The starting design is a 67-residue minibinder that lies against a zinc transporter from the Klebsiella/Raoultella group, possibly just one domain of it.

Target: MSQDVTLKMLKPDFDMEVSGLVYGYLFREGNAPRQISSNEVCAEYHELVGENDFVWLHLNLNHATAEKWLMAHFPVDDFFFEEIRDGSHTTRIERQGDSLFAVLNDVLFNPKETTSETSTLWLYCSQKLVVTARYKPLRFIEWMLPRLAALKVNSSTELLAFFAGRAGGGAGAGGPAGQPPR

Starting binder: VSETEKTLTIVFKKSGGRNGLVSLVVVPDDDRLYVDDDDAVVSISAEIIDDPDDVTITFRFRVRRRR

This is the structural model for those sequences.
């Protein structure tokens, strides 16, 4: 009958469904990382002035609109989603012009180790933009978020290195709560 | 079971006078690193050398043949 209440509840979910954005973060030198919404992130990205300032976007690929939203608002190469659509989960790192593309895919994210699809993280990194995309939630992302300021990430490449080291940090990983993996 | 190691070194210029990150010094002359479908990743590490002009990242993938 009346659908107004349902529609209002869907507006926050609708923004995530339209964008597929799970988390957006603004990294500015001298400031703690600040969480930003899909409504804010495009303007913040275009207003970045510091050489080391960047935006991190974490996307849920189960939202069919994630590609359309990202490509409409950010200068991400078509190559990124072409690789995701190809479906190859082969662990790899590739340079693409001024950017880096990576697929991090190993049993270290998920100790079940029988299928790589459950732990795959697709990454795109340029000076001002880091995009991470996944189908299934990754536990290390949830671990990382409350500790993000303590990681002292000062550039897009430092965040990329953190993701790479976390994926492979079995020997140095697992410190007490509040310790980043190496 | 033996492990092998694959590496990739990427250099990003720190210049602020550009439209974005430029250029890579690739040594060896290879723009990619991948892990064979028959291999499983044992560990990944990234070592960063942060100089005034460059950030150099060396990725090291240790892999073993799947069983």
């Amino acid at each position: 009958m009346s659908q107004d209440v349902t529609l209002k509840m869907l507006k926050p979910d609708f923004d995530m469904e339209v964008s597929g954005l799970v988390y957006g973060y603004l990294f500015r030198e001298g400031n703690a990382p600040r969480q930003i919404s899909s409504n804010e992130v495009c303007a913040e990205y275009h207003e970045l002035v510091g050489e080391n300032d960047f935006v991190w976007l974490h996307l849920n690929l189960n939202h069919a609109t994630a590609e359309k939203w990202l490509m409409a608002h950010f200068p991400v190469d078509d190559f990124f989603f072409e690789e995701i659509r190809d479906g190859s989960h082969t662990t790899r790192i590739e340079r693409q012009g001024d950017s880096l593309f990576a697929v991090l895919n190993d049993v270290l994210f998920n100790p079940k180790e029988t299928t790589s699809e459950t732990s795959t993280l697709w990454l795109y990194c340029s000076q001002k933009l880091v995009v991470t995309a996944r189908y299934k939630p990754l536990r290390f992302i949830e671990w990382m978020l409350p500790r993000l300021a303590a990681l002292k990430v000062n550039s897009s490449t430092e965040l990329l290195a953190f993701f790479a080291g976390r994926a492979g940090g079995g020997a140095g990983a697992g410190g007490p709560a509040g310790q980043p993996p190496r | 079971v033996s492990e092998t190691e694959k590496t990739l070194t990427i250099v990003f210029k720190k210049s602020g006078g550009r439209n974005g990150l430029v250029s890579l010094v690739v040594v060896p002359d290879d723009d990619r690193l991948y892990v064979d479908d028959d291999d499983a990743v044992v560990s990944i590490s990234a070592e960063i050398i942060d100089d005034p002009d460059d950030v150099t990242i060396t990725f090291r993938f240790r892999v073993r043949r799947r069983r």

Binder residues 31 to 35 pair with the target's Thr91, Ile93 and Arg95 through backbone hydrogen bonds. Alongside, the binder's Ile44, Ala46, Ile48, Ile57 and Phe59 cover a target helix around Thr157 to Ala164.

Every structure and binding effect described here is predicted by computation, not measured. Each candidate carries swaps made on the template, the best design so far.

The first candidate changes valine 26 to proline and ranks higher, becoming the template. Valine made no lasting contact from this loop, whereas proline rests against the target's Arg95, Gly97 and Asp98. Its rigid ring may help settle the loop there.

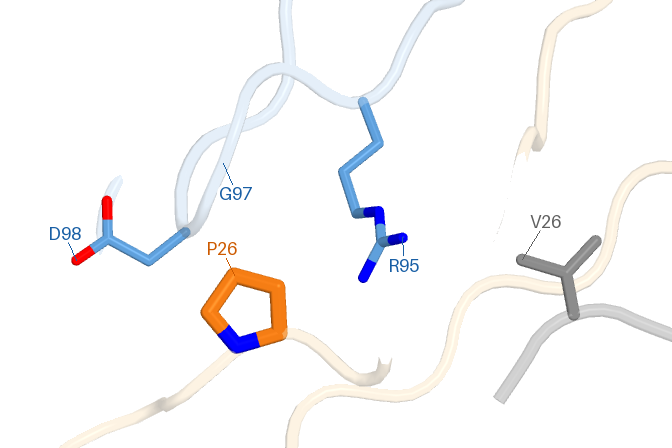
Valine 26 (old side chain, gray) to proline (new, orange), with the target's Arg95, Gly97 and Asp98 in blue. In every panel, a dashed line is a polar contact in that particular model; the text follows the consensus of the predictions, so the two can differ.

Swapping aspartate 31 to glycine, valine 41 to methionine and isoleucine 48 to lysine ranks far lower. The old residues met the target's Arg95, Thr91 and helix, respectively. No reliable binding arrangement emerges, and the swaps' effects cannot be separated.

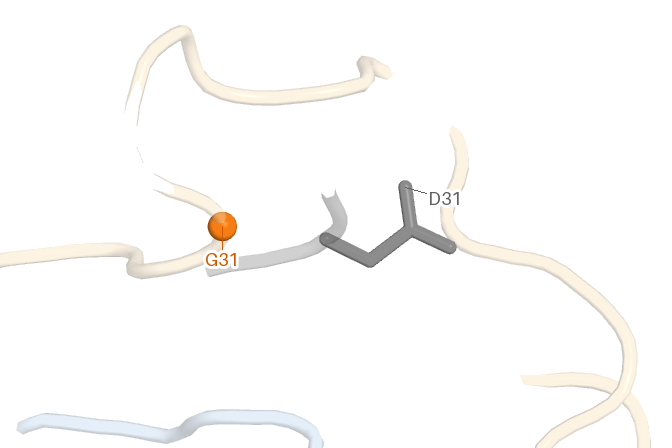
Aspartate 31 to glycine, with no target residue near enough to draw.

With valine 41 to methionine alone, the modelled interface deteriorates. Valine, in the third strand, sat against the target's Thr91, while methionine only grazes Leu108. The binder's Leu8, Ile10 and Val35 lose packing too, suggesting that the longer side chain unsettles its surroundings.

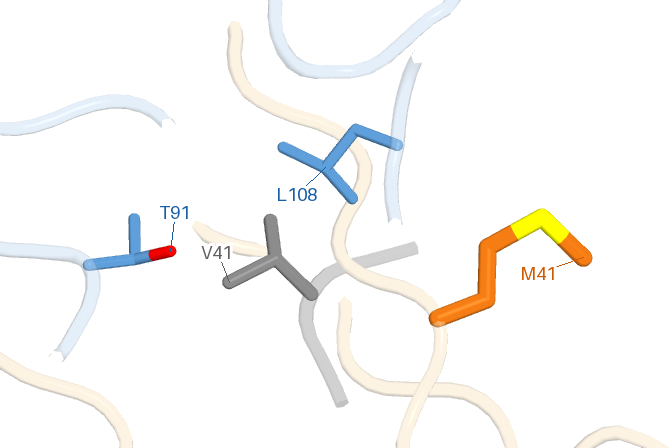
Valine 41 to methionine, with target Thr91 and Leu108.

Valine 27 to alanine leaves the ranking essentially unchanged and is not kept. Either loop residue merely brushes the target's Arg95, so there seems little to lose.

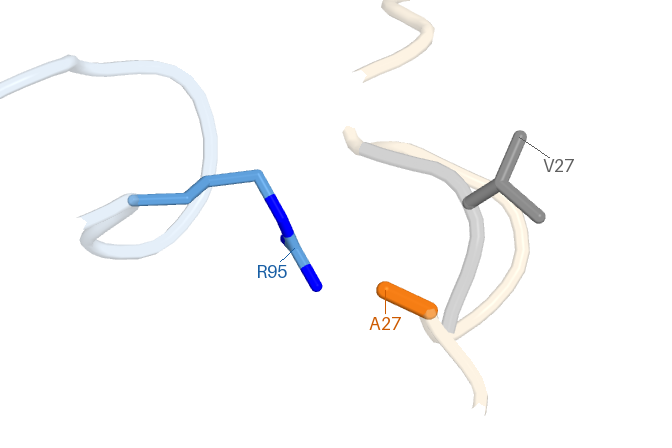
Valine 27 to alanine, with target Arg95.

The modelled interface improves with leucine 33 to isoleucine, which joins the template. This second-strand position keeps its backbone hydrogen bond to the target's Ile93 and now packs against it too. The binder's Phe61 gains contact with target Arg92, though its Asp37 loses a hydrogen bond to Thr90. Isoleucine branches close to the backbone, a shape that favors strands and may suit this pairing.

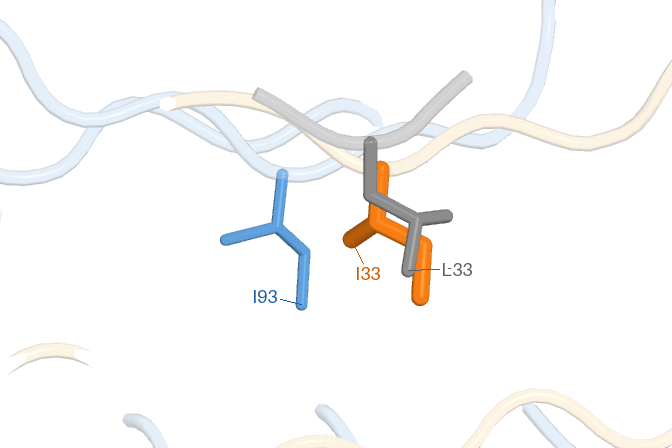
Leucine 33 to isoleucine, with target Ile93.

Arginine 18 to lysine ranks about level, so the template stands. Both are positively charged, and neither holds a contact with the target from this loop.

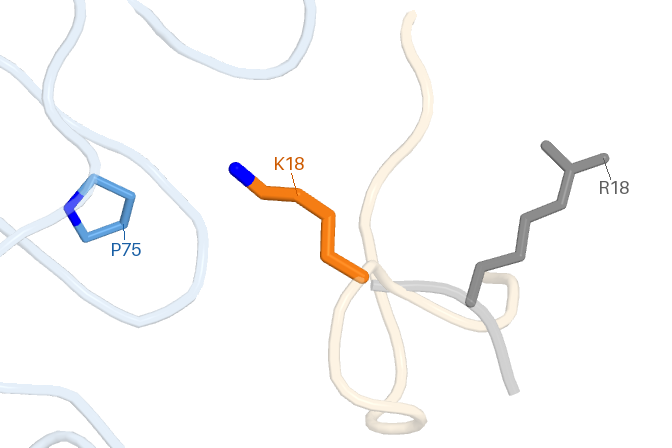
Arginine 18 to lysine, with target Pro75.

Glycine 20 to lysine ranks much lower. Glycine had no stable contact, and lysine only skims the target's Asp98, but the binder shifts. Its loop gains hydrogen bonds to target Gln127, while its Ile48, Phe59 and Phe61 each lose some packing. The loop may need glycine's backbone freedom.

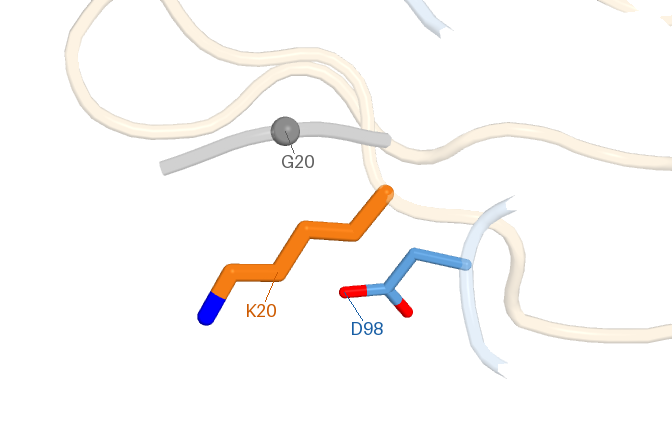
Glycine 20 to lysine, with target Asp98.

Leucine 21 to methionine, alanine 46 to tyrosine and phenylalanine 59 to isoleucine together make the modelled interface deteriorate severely. No dependable placement is found. Leu21 had no regular contact, but Ala46 faced the target's Ala161, and Phe59 spanned its Ile93, Leu100, Leu160 and Ala164. Tyrosine could crowd the helix, or isoleucine underfill that hydrophobic patch.

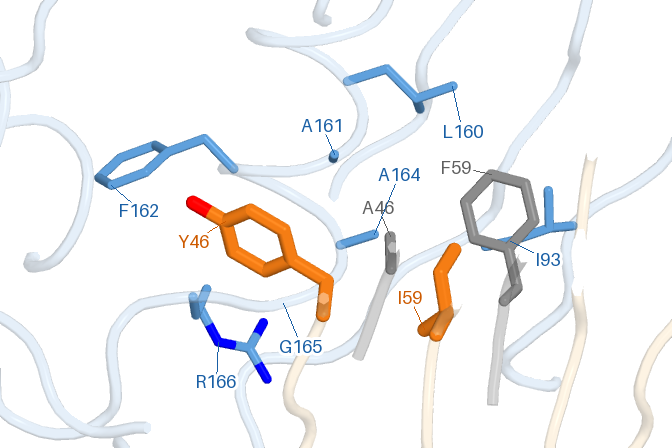
Alanine 46 to tyrosine and phenylalanine 59 to isoleucine, with target residues including Ile93, Leu160, Ala161 and Ala164.

A candidate with valine 35 to leucine ranks far lower. Leucine keeps both the backbone hydrogen bond and the packing with the target's Thr91, so its own contacts do not explain the drop. However, the binder's Phe59 loses target Leu100, and its Phe61 loses Thr91 and Arg92. The larger side chain perhaps displaces these rings.

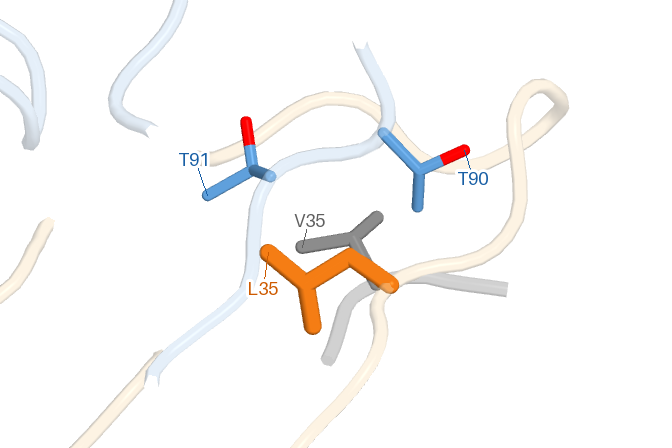
Valine 35 to leucine, with target Thr90 and Thr91.

Combining arginine 18 to lysine, valine 22 to phenylalanine and leucine 24 to isoleucine ranks higher, and all three enter the template. None of these loop positions had a persistent contact just beforehand. Phe22 now forms a backbone hydrogen bond with the target's Asp98 and nestles among Asp98, Ser99, Cys125, Ser126, Gln127 and Thr157, a surface its broad ring seems suited to cover. Ile24 meets target Arg95 and Asp98. Lys18 remains unengaged and made little difference alone, so the gain probably comes from one or both of the others.

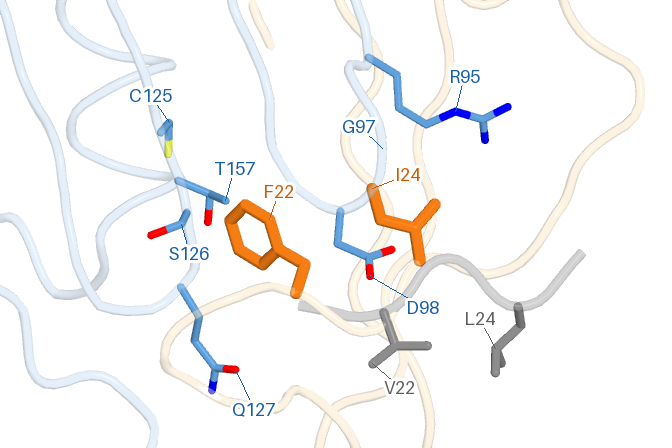
Valine 22 to phenylalanine and leucine 24 to isoleucine, with target residues including Arg95, Asp98, Cys125 and Thr157.

Glycine 20 to asparagine ranks lower. In the current template, the glycine backbone hydrogen-bonds to the target's Ser126, Gln127 and Lys128. Asparagine keeps only a glancing contact with Gln127, and the binder's Phe22 loses target Ser126 and Thr157. As with lysine, a side chain here seems to disturb the loop's fit.

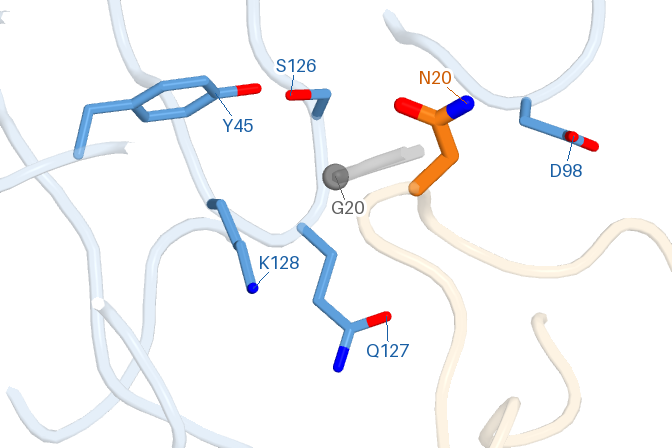
Glycine 20 to asparagine, with target residues including Ser126, Gln127 and Lys128.

The modelled interface deteriorates sharply with aspartate 31 to glutamate, isoleucine 48 to phenylalanine and phenylalanine 61 to tyrosine. Glu31 keeps the salt bridge to the target's Arg95 but loses the backbone bond and packing. Phe48 touches the same helix residues as isoleucine. Tyr61, with its added hydroxyl, loses hold of target Thr91, Arg92 and Ile93, and the binder's Val35 lets go of Thr91. Weakened strand pairing is a plausible cause, though no swap is isolated.

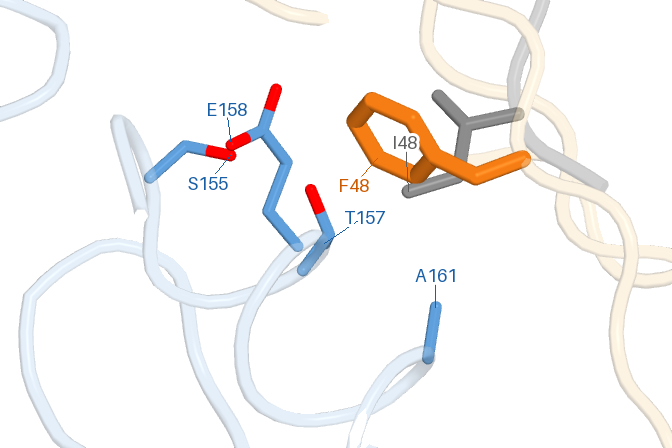
Isoleucine 48 to phenylalanine, with target Ser155, Thr157, Glu158 and Ala161.

Glycine 20 to leucine, arginine 32 to alanine and phenylalanine 59 to proline rank far lower as a set. The binder cannot be placed with any certainty. The swaps remove the loop's glycine, a salt bridge to the target's Glu94 and the ring against its Ile93, Leu100 and Leu160. Proline also tends to break strands, so several causes are possible.

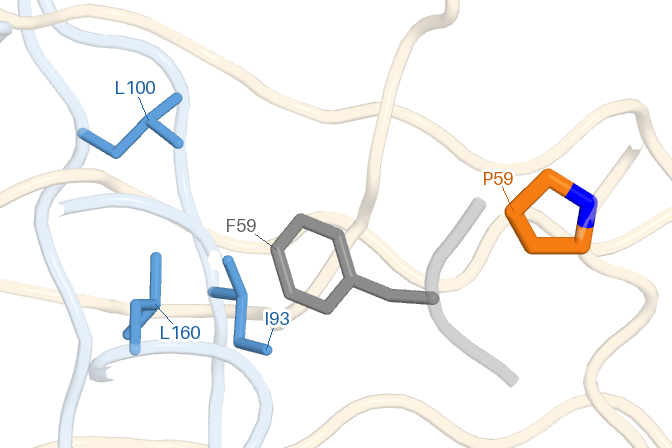
Phenylalanine 59 to proline, with target Ile93, Leu100 and Leu160.

With leucine 8 to phenylalanine, isoleucine 24 to threonine and aspartate 31 to glutamate, the candidate ranks lower. Phe8, in the first strand, still meets the target's Ile93. Thr24 gains a hydrogen bond to target Asp98 but leaves Arg95, with which Glu31 retains only its backbone bond. A looser grip on that arginine may be the cost.

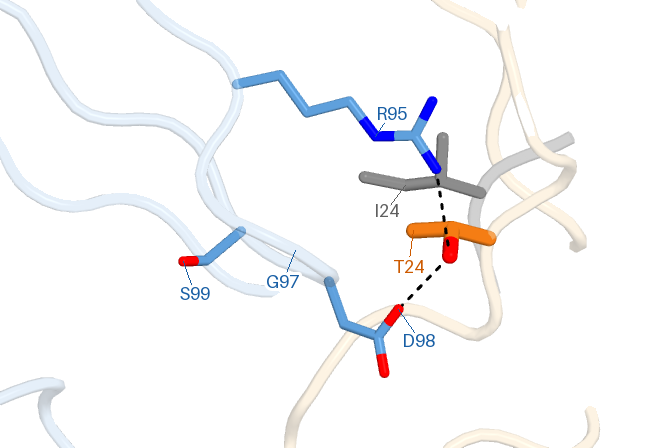
Isoleucine 24 to threonine, with target Arg95, Gly97, Asp98 and Ser99.

Isoleucine 10 to histidine, arginine 32 to glutamate and isoleucine 44 to valine together rank much lower. The prediction offers no trustworthy arrangement. Histidine brings polarity where Ile10 met the target's Arg95 and Leu100, Glu32 could repel its former partner Glu94, and valine shortens the reach toward target Ala164. Any of these might contribute.

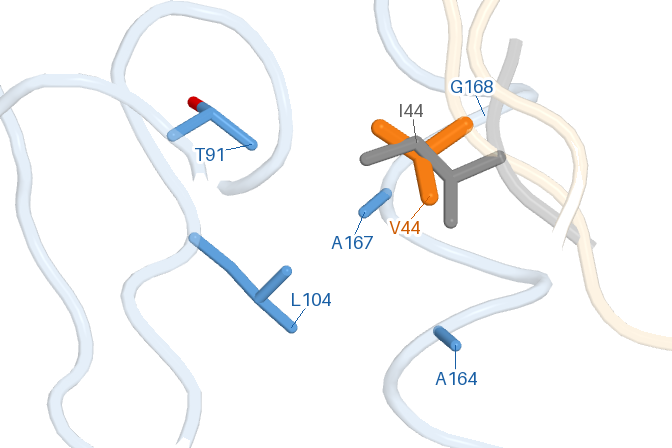
Isoleucine 44 to valine, with target residues including Ala164, Ala167 and Gly168.

The best design overall carries Lys18, Phe22, Ile24, Pro26 and Ile33. It ranks far higher than the start, and its interface is predicted with confidence, although Pro26 no longer shows its earlier contacts.

Final binder: VSETEKTLTIVFKKSGGKNGLFSIVPVPDDDRIYVDDDDAVVSISAEIIDDPDDVTITFRFRVRRRR

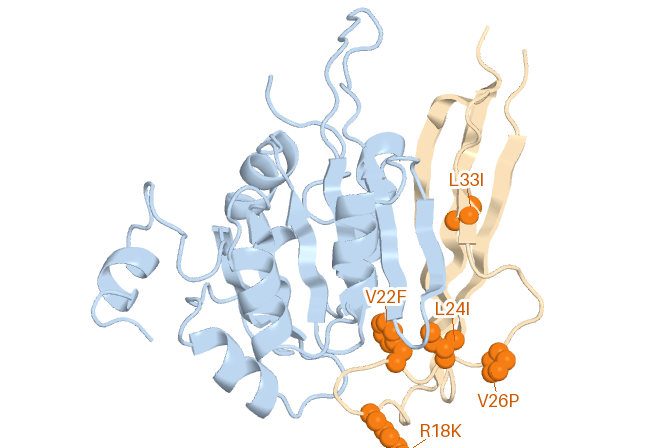
The final complex, with the target pale blue, the binder pale orange and the changed side chains as orange spheres.

For this target, the predictions favor backbone pairing along its Thr91 to Arg95, with branched Ile33 and Val35 on the binder, and Asp31 and Arg32 offering opposite charges to target Arg95 and Glu94. They favor hydrophobic cover for the target's Ile93, Leu100 and helix, supplied by Leu8, Ile10, Ile44, a small Ala46, Ile48 and the rings of Phe59 and Phe61. Near the target's Asp98 and Gln127, they favor a loop with Gly20, an aromatic Phe22 and a nonpolar Ile24.

Single swaps argue against a side chain at binder position 20 and against lengthening valine 35 or 41. Replacing the charged pair or the rings at 59 and 61 also looks risky, though that evidence comes only from combined swaps.